Mutations in a nanobody against glycine cleavage system H protein

The target is glycine cleavage system H protein from Carnobacteriaceae.

Target sequence: MTEKKRYYTEEHEWVEIIEGNTARVGITEHAQEQLGDIVFVDYTSDLQEVAVGDDIVTVESVKSVSDVYAPVSGTVTKQNEQLADAPETVNVSAMDQGWMIEMEISDPSELKHLMDEEAYQAFLAEEEA

Starting nanobody, numbered sequentially rather than by an antibody scheme: QVQLVESGGGLVQAGGSLRLSCVVSGSDISRSLMGWYRQAPGKQRELVAAINSRDRTYYVDSVKGRFTISKDNAKKTVYLQMNSLKPEDTADYFCNLKEYSEGPLDVWGQGTQVTVSS

In silico complex, binder last:
Amino acid sequence: MTEKKRYYTEEHEWVEIIEGNTARVGITEHAQEQLGDIVFVDYTSDLQEVAVGDDIVTVESVKSVSDVYAPVSGTVTKQNEQLADAPETVNVSAMDQGWMIEMEISDPSELKHLMDEEAYQAFLAEEEA
Amino acid sequence: QVQLVESGGGLVQAGGSLRLSCVVSGSDISRSLMGWYRQAPGKQRELVAAINSRDRTYYVDSVKGRFTISKDNAKKTVYLQMNSLKPEDTADYFCNLKEYSEGPLDVWGQGTQVTVSS
């Protein structure tokens, strides 16, 4: 079993380091639960270089439309093309098959500002209180 | 007041086709997420197909390749073309309008029954 390091934002995005500075980005299980049935996943046009906080994806569900933001700066190398035909993959497998972009992180020090799993769970518990 | 009226349901043999229509009054549909849902007896209402303001379309796996959602903004009408119908498509079909911007809307029609016989 390979243990992968994940980081989280207050906007309910996750970043998972795959190898070196290569990372995947998506939305958390909590985020997909709040959105409900996802019907469209729309990537920002000409998505190549991103800075922290840039819009990367717009998610449309039966309940709402939400933007997904870049959690770290870098170069986008892949978009998950499966989501064009099967956006519900995000509902079923938000933390695995439902990844949205793959990227090369340009400034790994930015990860220090993100929550680890334990901090994120505490954050979720406080929001519900 | 926004109202949605479905029509085009009925009894059809397996393998046949039906075209549902949903006429919207009291709002235009150009900026809305339009959806078709269905509900079989004793089951939860499920999304079947959706079309958004940019004419992007979504279909559940069970209907992909058989059903087509479309719309005519000028006529304020949304369509569901249902081909190669199966008995498991038997349900009440409901049209839905959602809008998320200023003054959010979530409006349902009364439904139209589709019955597919073997």

All structures and effects on binding are computed rather than measured, and may be mistaken.

(1) The model suggests that Arg56Lys with Lys98Asp leaves affinity far lower than before. In the starting nanobody, CDR2 residue Arg56 lies against target Phe40 and forms a salt bridge with target Asp42, while CDR3 residue Lys98 touches target Val62. Lys56 keeps the charge but lacks the flat guanidinium group, and Asp98 reverses a charge. The variant cannot be placed reliably, so either could be responsible.

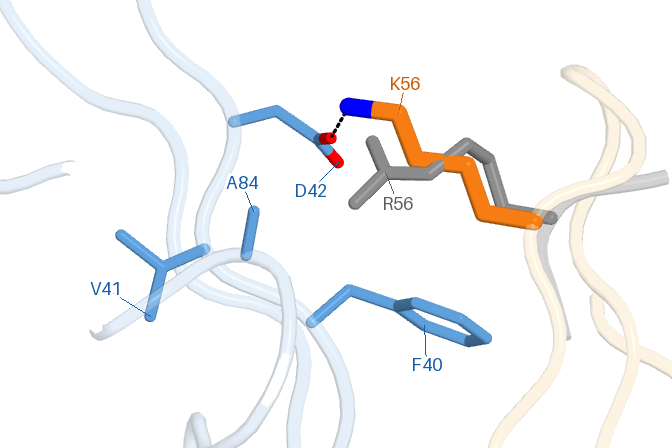
Arg56Lys beside target Phe40, Val41, Asp42 and Ala84, with the old side chain gray, the new one orange and target residues blue. Only one of the repeated predictions is pictured each time, with dashes for its possible hydrogen bonds; a bond that most other predictions lack is treated as absent in the text.

(2) The Ala50Thr and Arg56Leu substitutions are predicted to reduce affinity sharply. Ala50, in CDR2, only grazes target Phe40, and threonine adds bulk there. Leucine cannot reproduce the salt bridge to target Asp42, a plausible cost, although no dependable complex emerges to confirm it.

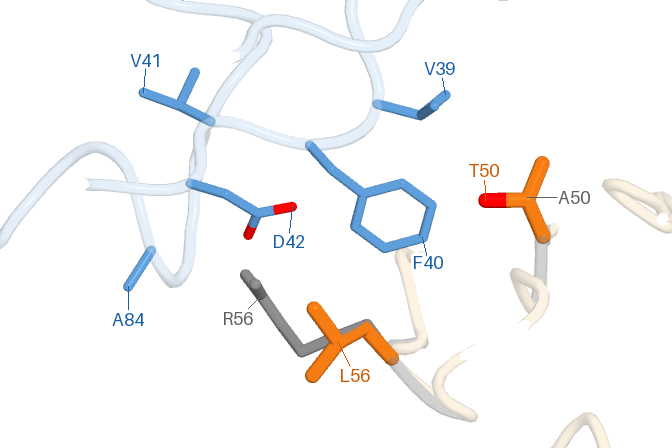
Ala50Thr and Arg56Leu, overlaid on the earlier pose, near target Phe40 and Asp42.

(3) In the Tyr58Gly, Tyr100Phe variant, the modelled interaction is greatly weakened. Tyr58 in CDR2 contacts target Val39, Phe40 and Pro87 and hydrogen-bonds to Glu88. Tyr100 in CDR3 lies along target Lys63 to Val65 and bonds to the Ser61 backbone. The mutations remove one whole side chain and the other's hydroxyl, but the resulting pose is too uncertain to separate their effects.

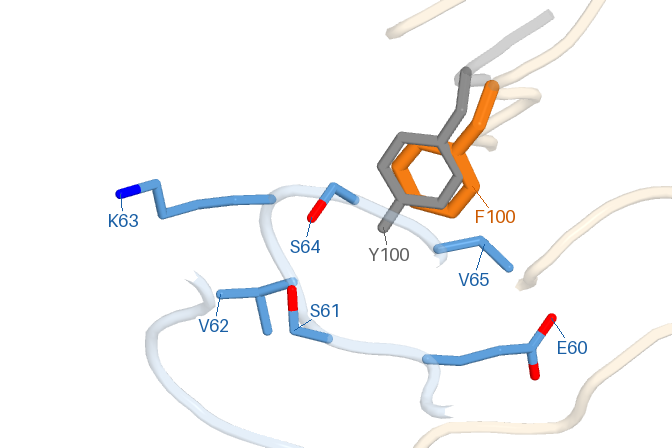
Tyr100Phe beside target Glu60 to Val65.

(4) The model suggests that Asn52His with Thr57Asn, both in CDR2, leaves affinity much lower. Asn52 rests on target Phe40 and hydrogen-bonds to Glu60, whereas binder Thr57 hardly reaches the target. A bulkier histidine may disturb that bond, though the new contacts are unresolved.

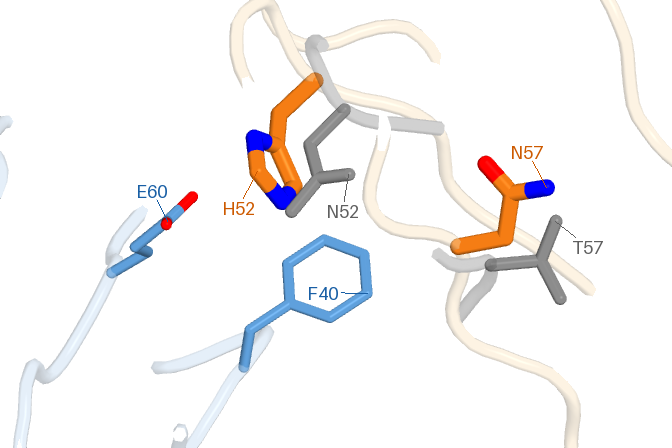
Asn52His and Thr57Asn near target Phe40 and Glu60.

(5) The Ala50Trp and Arg56Ile substitutions greatly reduce predicted affinity. No convincing binding geometry is found. Tryptophan may crowd target Phe40, and isoleucine offers no positive charge to target Asp42.

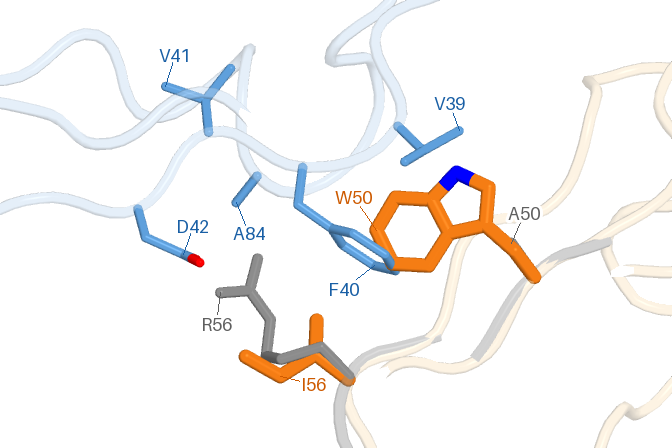
Ala50Trp and Arg56Ile, overlaid on the earlier pose, near target Val39 to Asp42.

(6) In the Asn52Ser, Tyr58Arg variant, the computed interaction is much weaker. Serine may be too short to reach target Glu60 as asparagine does, and arginine replaces the ring lying on target Val39, Phe40 and Pro87. With no trustworthy pose, the loss cannot be assigned to either mutation.

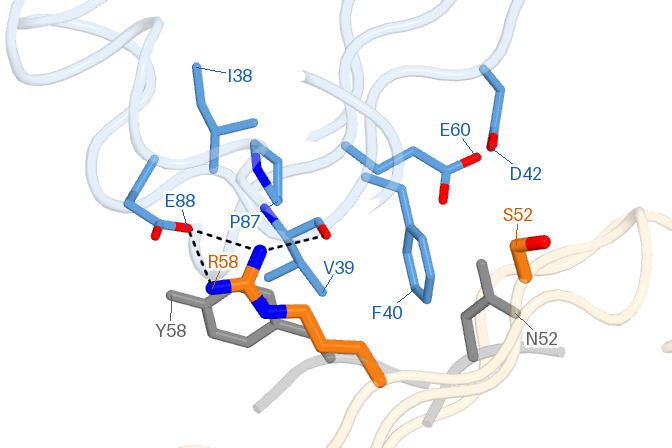
Asn52Ser and Tyr58Arg near target Val39, Phe40, Glu60 and Pro87.

(7) The model suggests that Lys98Arg with Tyr100Arg leaves affinity about where it was. The nanobody shifts, and Arg98 hydrogen-bonds to the backbone of target Val62 and Lys63. Arg100 trades the tyrosine's contacts for a hydrogen bond to target Thr58 and a salt bridge with Asp67. Binder Leu33, Tyr37 and Leu47 gain contacts, while binder Tyr58 loses target Pro87. Gains and losses appear to cancel, and the starting nanobody remains the best design so far.

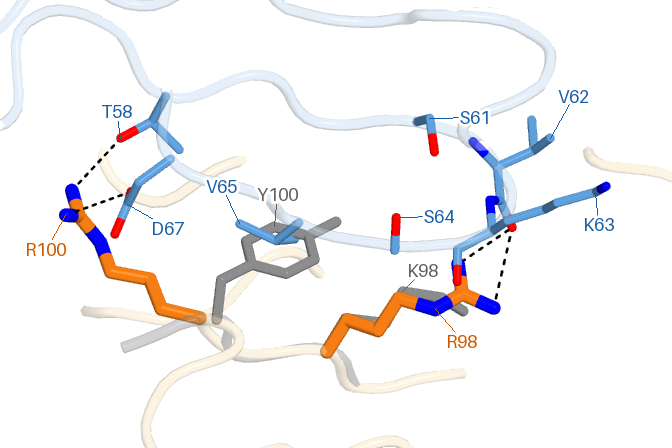
Lys98Arg and Tyr100Arg near target Thr58, Val62, Lys63 and Asp67, with the earlier binder overlaid on the new pose.

(8) The Leu33Tyr and Arg56Gln substitutions are expected to reduce affinity severely. Leu33, in CDR1, makes a hydrophobic contact with target Val39. Tyrosine brings a polar hydroxyl toward that surface, and neutral glutamine forfeits the salt bridge to target Asp42. Either might matter, as the variant's placement is unreliable.

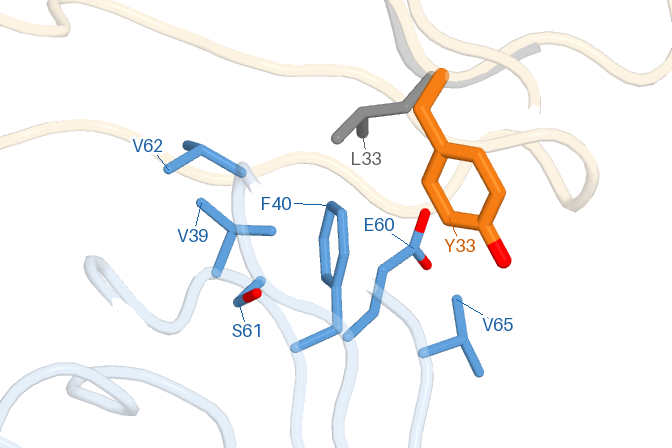
Leu33Tyr, overlaid on the earlier pose, near target Val39, Phe40, Glu60 and Val65.

(9) In the Thr57Ala, Tyr100Leu variant, the predicted interaction is strengthened. Leu100 gives up the hydrogen bond to target Ser61 and settles against target Val65 and Ser66. Binder Leu33 now reaches target Val65, framework Leu47 meets target Val62, and binder Asn52 bonds to target Asp42. Position 57 stays marginal, so the smaller, nonpolar leucine may be what permits a closer fit. Both mutations are carried forward.

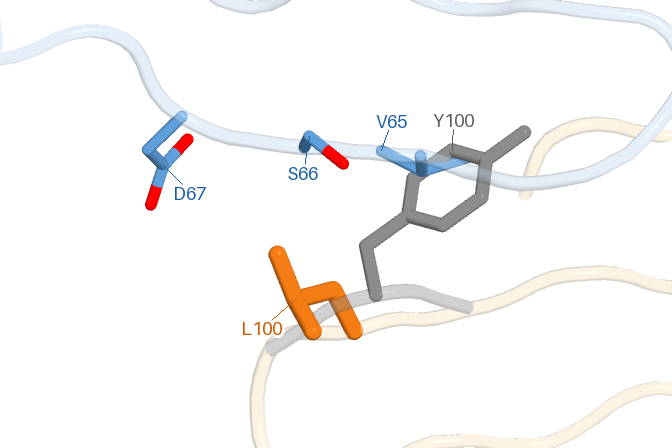
Tyr100Leu near target Val65, Ser66 and Asp67, with the earlier binder overlaid on the new pose.

(10) The model suggests that Arg54Lys with Leu100Tyr leaves affinity lower than in the best design so far. Arg54, in CDR2, lies against target Asp42 and bonds to the Tyr43 backbone, whereas lysine makes no lasting contact. Tyr100 recovers its earlier contacts, but binder Leu33 loses target Glu60 and Val65, and binder Leu47 loses target Val62. Framework Asp61 also approaches the like-charged target Glu88. Both mutations may contribute, and neither is kept.

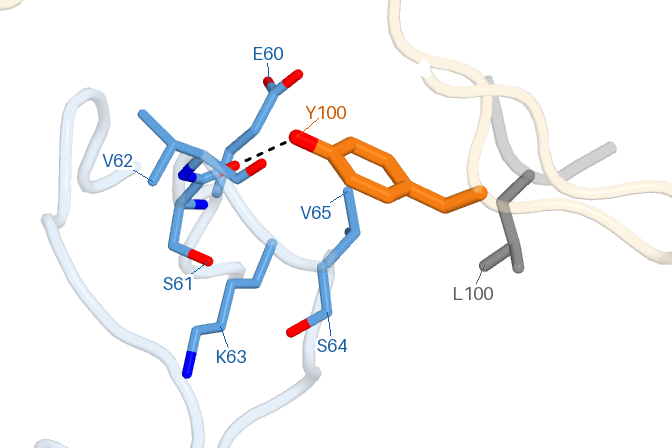
Leu100Tyr near target Glu60 to Val65, with the earlier binder overlaid on the new pose.

(11) The Leu33Ile and Arg56Lys substitutions sharply reduce computed affinity. Leu33 touches target Phe40, Glu60 and Val65, and Arg56 supplements its salt bridge with a bond to the target Ala84 backbone. The variant has no well-defined pose. Branching nearer the backbone may spoil the fit at 33, and this result together with variant 1 suggests that charge alone is insufficient at 56.

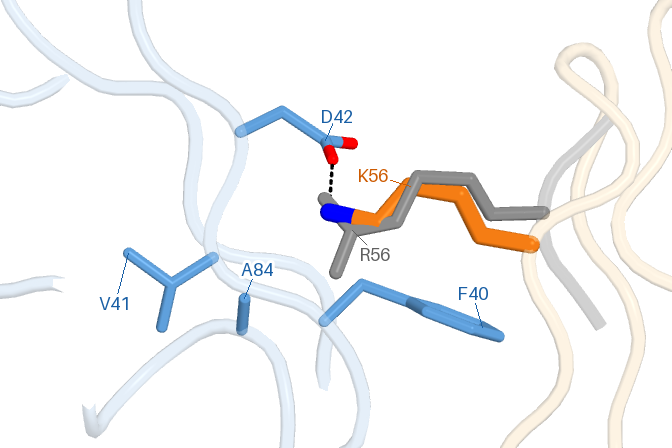
Arg56Lys beside target Phe40, Val41, Asp42 and Ala84.

(12) In the Leu33Phe, Ala57Thr variant, the modelled interaction is strengthened. Phe33 keeps the leucine's contacts and adds target Val39, so the larger ring probably fills this mostly hydrophobic patch better. The restored Thr57 still only brushes target Phe40. Binder Ala50 closes on that same residue, and binder Lys98 gains target Val65 while losing a backbone bond to target Val62. This variant becomes the best design so far.

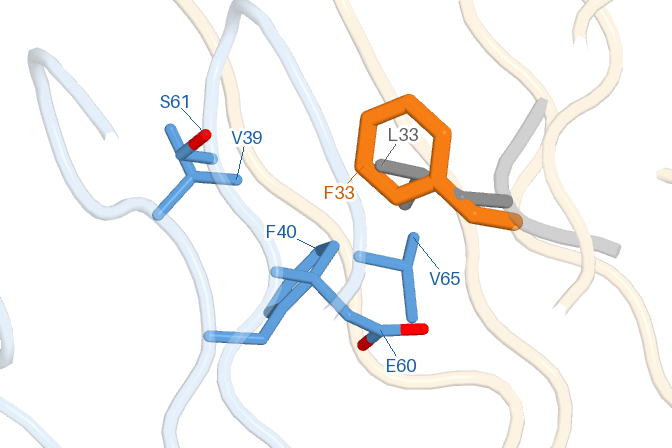
Leu33Phe among target Val39, Phe40, Glu60 and Val65.

(13) The model suggests that Arg56Gly with Lys98Arg leaves affinity far lower. Glycine loses the salt bridge to target Asp42, the bond to Ala84 and most contact with Phe40, and binder Asn52 no longer bonds to target Glu60. Arg98 retains the lysine's packing along target Lys63 to Val65 and adds bonds to the Ser61 and Val62 backbone. Removal of Arg56 is therefore the likelier cause.

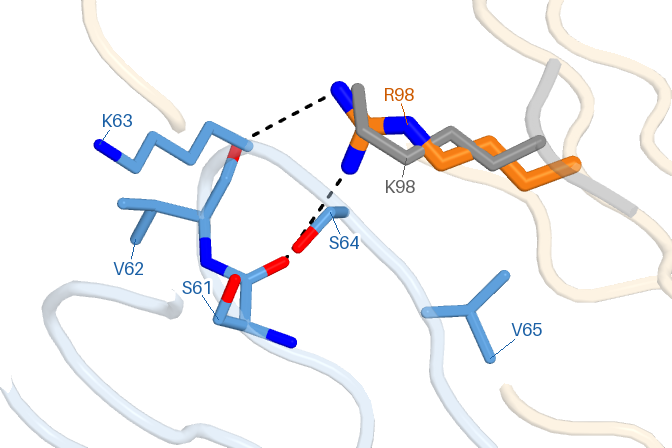
Lys98Arg beside target Ser61 to Val65.

(14) The Tyr58Arg and Pro104Leu substitutions enhance predicted affinity. Arg58 preserves the tyrosine's contacts with target Val39 and Phe40, reaches Pro87, and hydrogen-bonds to the backbone of Val39, Ala84 and Asp85, as suits a long side chain with several donors. In CDR3, Leu104 rests on target Ser64 and Val65, where proline has no stable contact. Smaller adjustments include binder Lys98 regaining its bond to target Val62 and binder Ala50 losing its packing on target Phe40. Either mutation could explain the gain, and both are kept. Arg58 also occurs in variant 6, whose loss may thus reflect Asn52Ser or the earlier background.

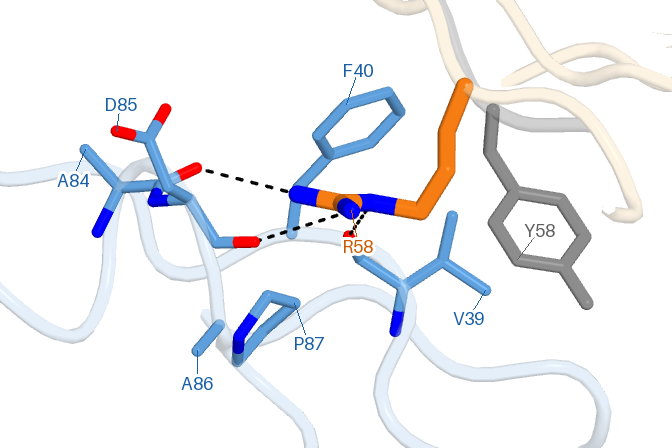
Tyr58Arg near target Val39, Phe40, Ala84, Asp85 and Pro87.

(15) In the Arg54Lys, Ser101Gly variant, the predicted interaction is greatly weakened. Lys54 keeps the backbone bond to target Tyr43 but loses contact with Asp42. In CDR3, Ser101 has no persistent target contact and Gly101 only skims target Val65, yet nearby Leu104 leaves target Ser64 and Val65. Glycine may loosen the loop, although its effect cannot be separated from that of Lys54.

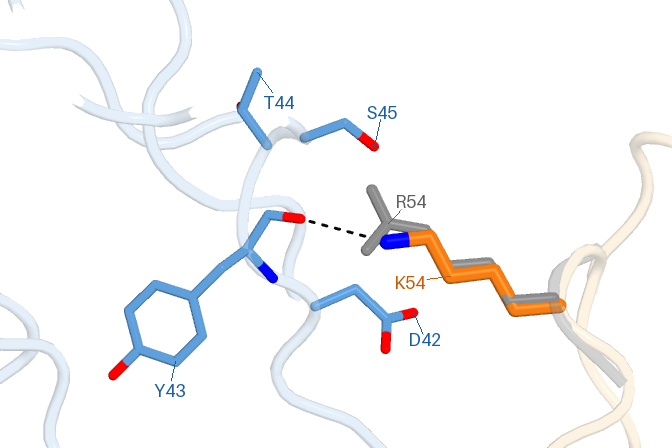
Arg54Lys beside target Asp42 to Ser45.

The best design overall is variant 14, which carries Leu33Phe, Tyr58Arg, Tyr100Leu and Pro104Leu. Its interface is modelled with confidence, and it is predicted to bind far better than the starting nanobody.

Final sequence: QVQLVESGGGLVQAGGSLRLSCVVSGSDISRSFMGWYRQAPGKQRELVAAINSRDRTRYVDSVKGRFTISKDNAKKTVYLQMNSLKPEDTADYFCNLKELSEGLLDVWGQGTQVTVSS

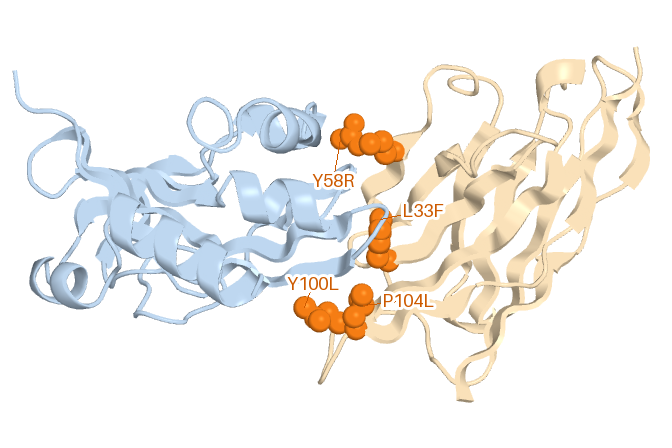
The final complex, with the target pale blue, the binder pale orange and side chains that differ from the start as orange spheres.

The predictions favor a binder that covers target Val39, Phe40, Val62 and Val65 with hydrophobic side chains: phenylalanine at 33 and leucines at 100 and 104, supported by framework Tyr37 and Leu47. They also favor hydrogen-bond donors around this patch. Binder Asn52 links target Asp42 and Glu60, binder Lys98 holds the target Val62 backbone, and arginines at 54, 56 and 58 combine packing with bonds to the target backbone, with Arg56 also pairing with target Asp42.

The changes to avoid are replacing Arg56 or Arg54, even with lysine, replacing Asn52, and introducing glycine at 58 or 101. Because every variant pairs two mutations, these preferences for single positions remain inferences.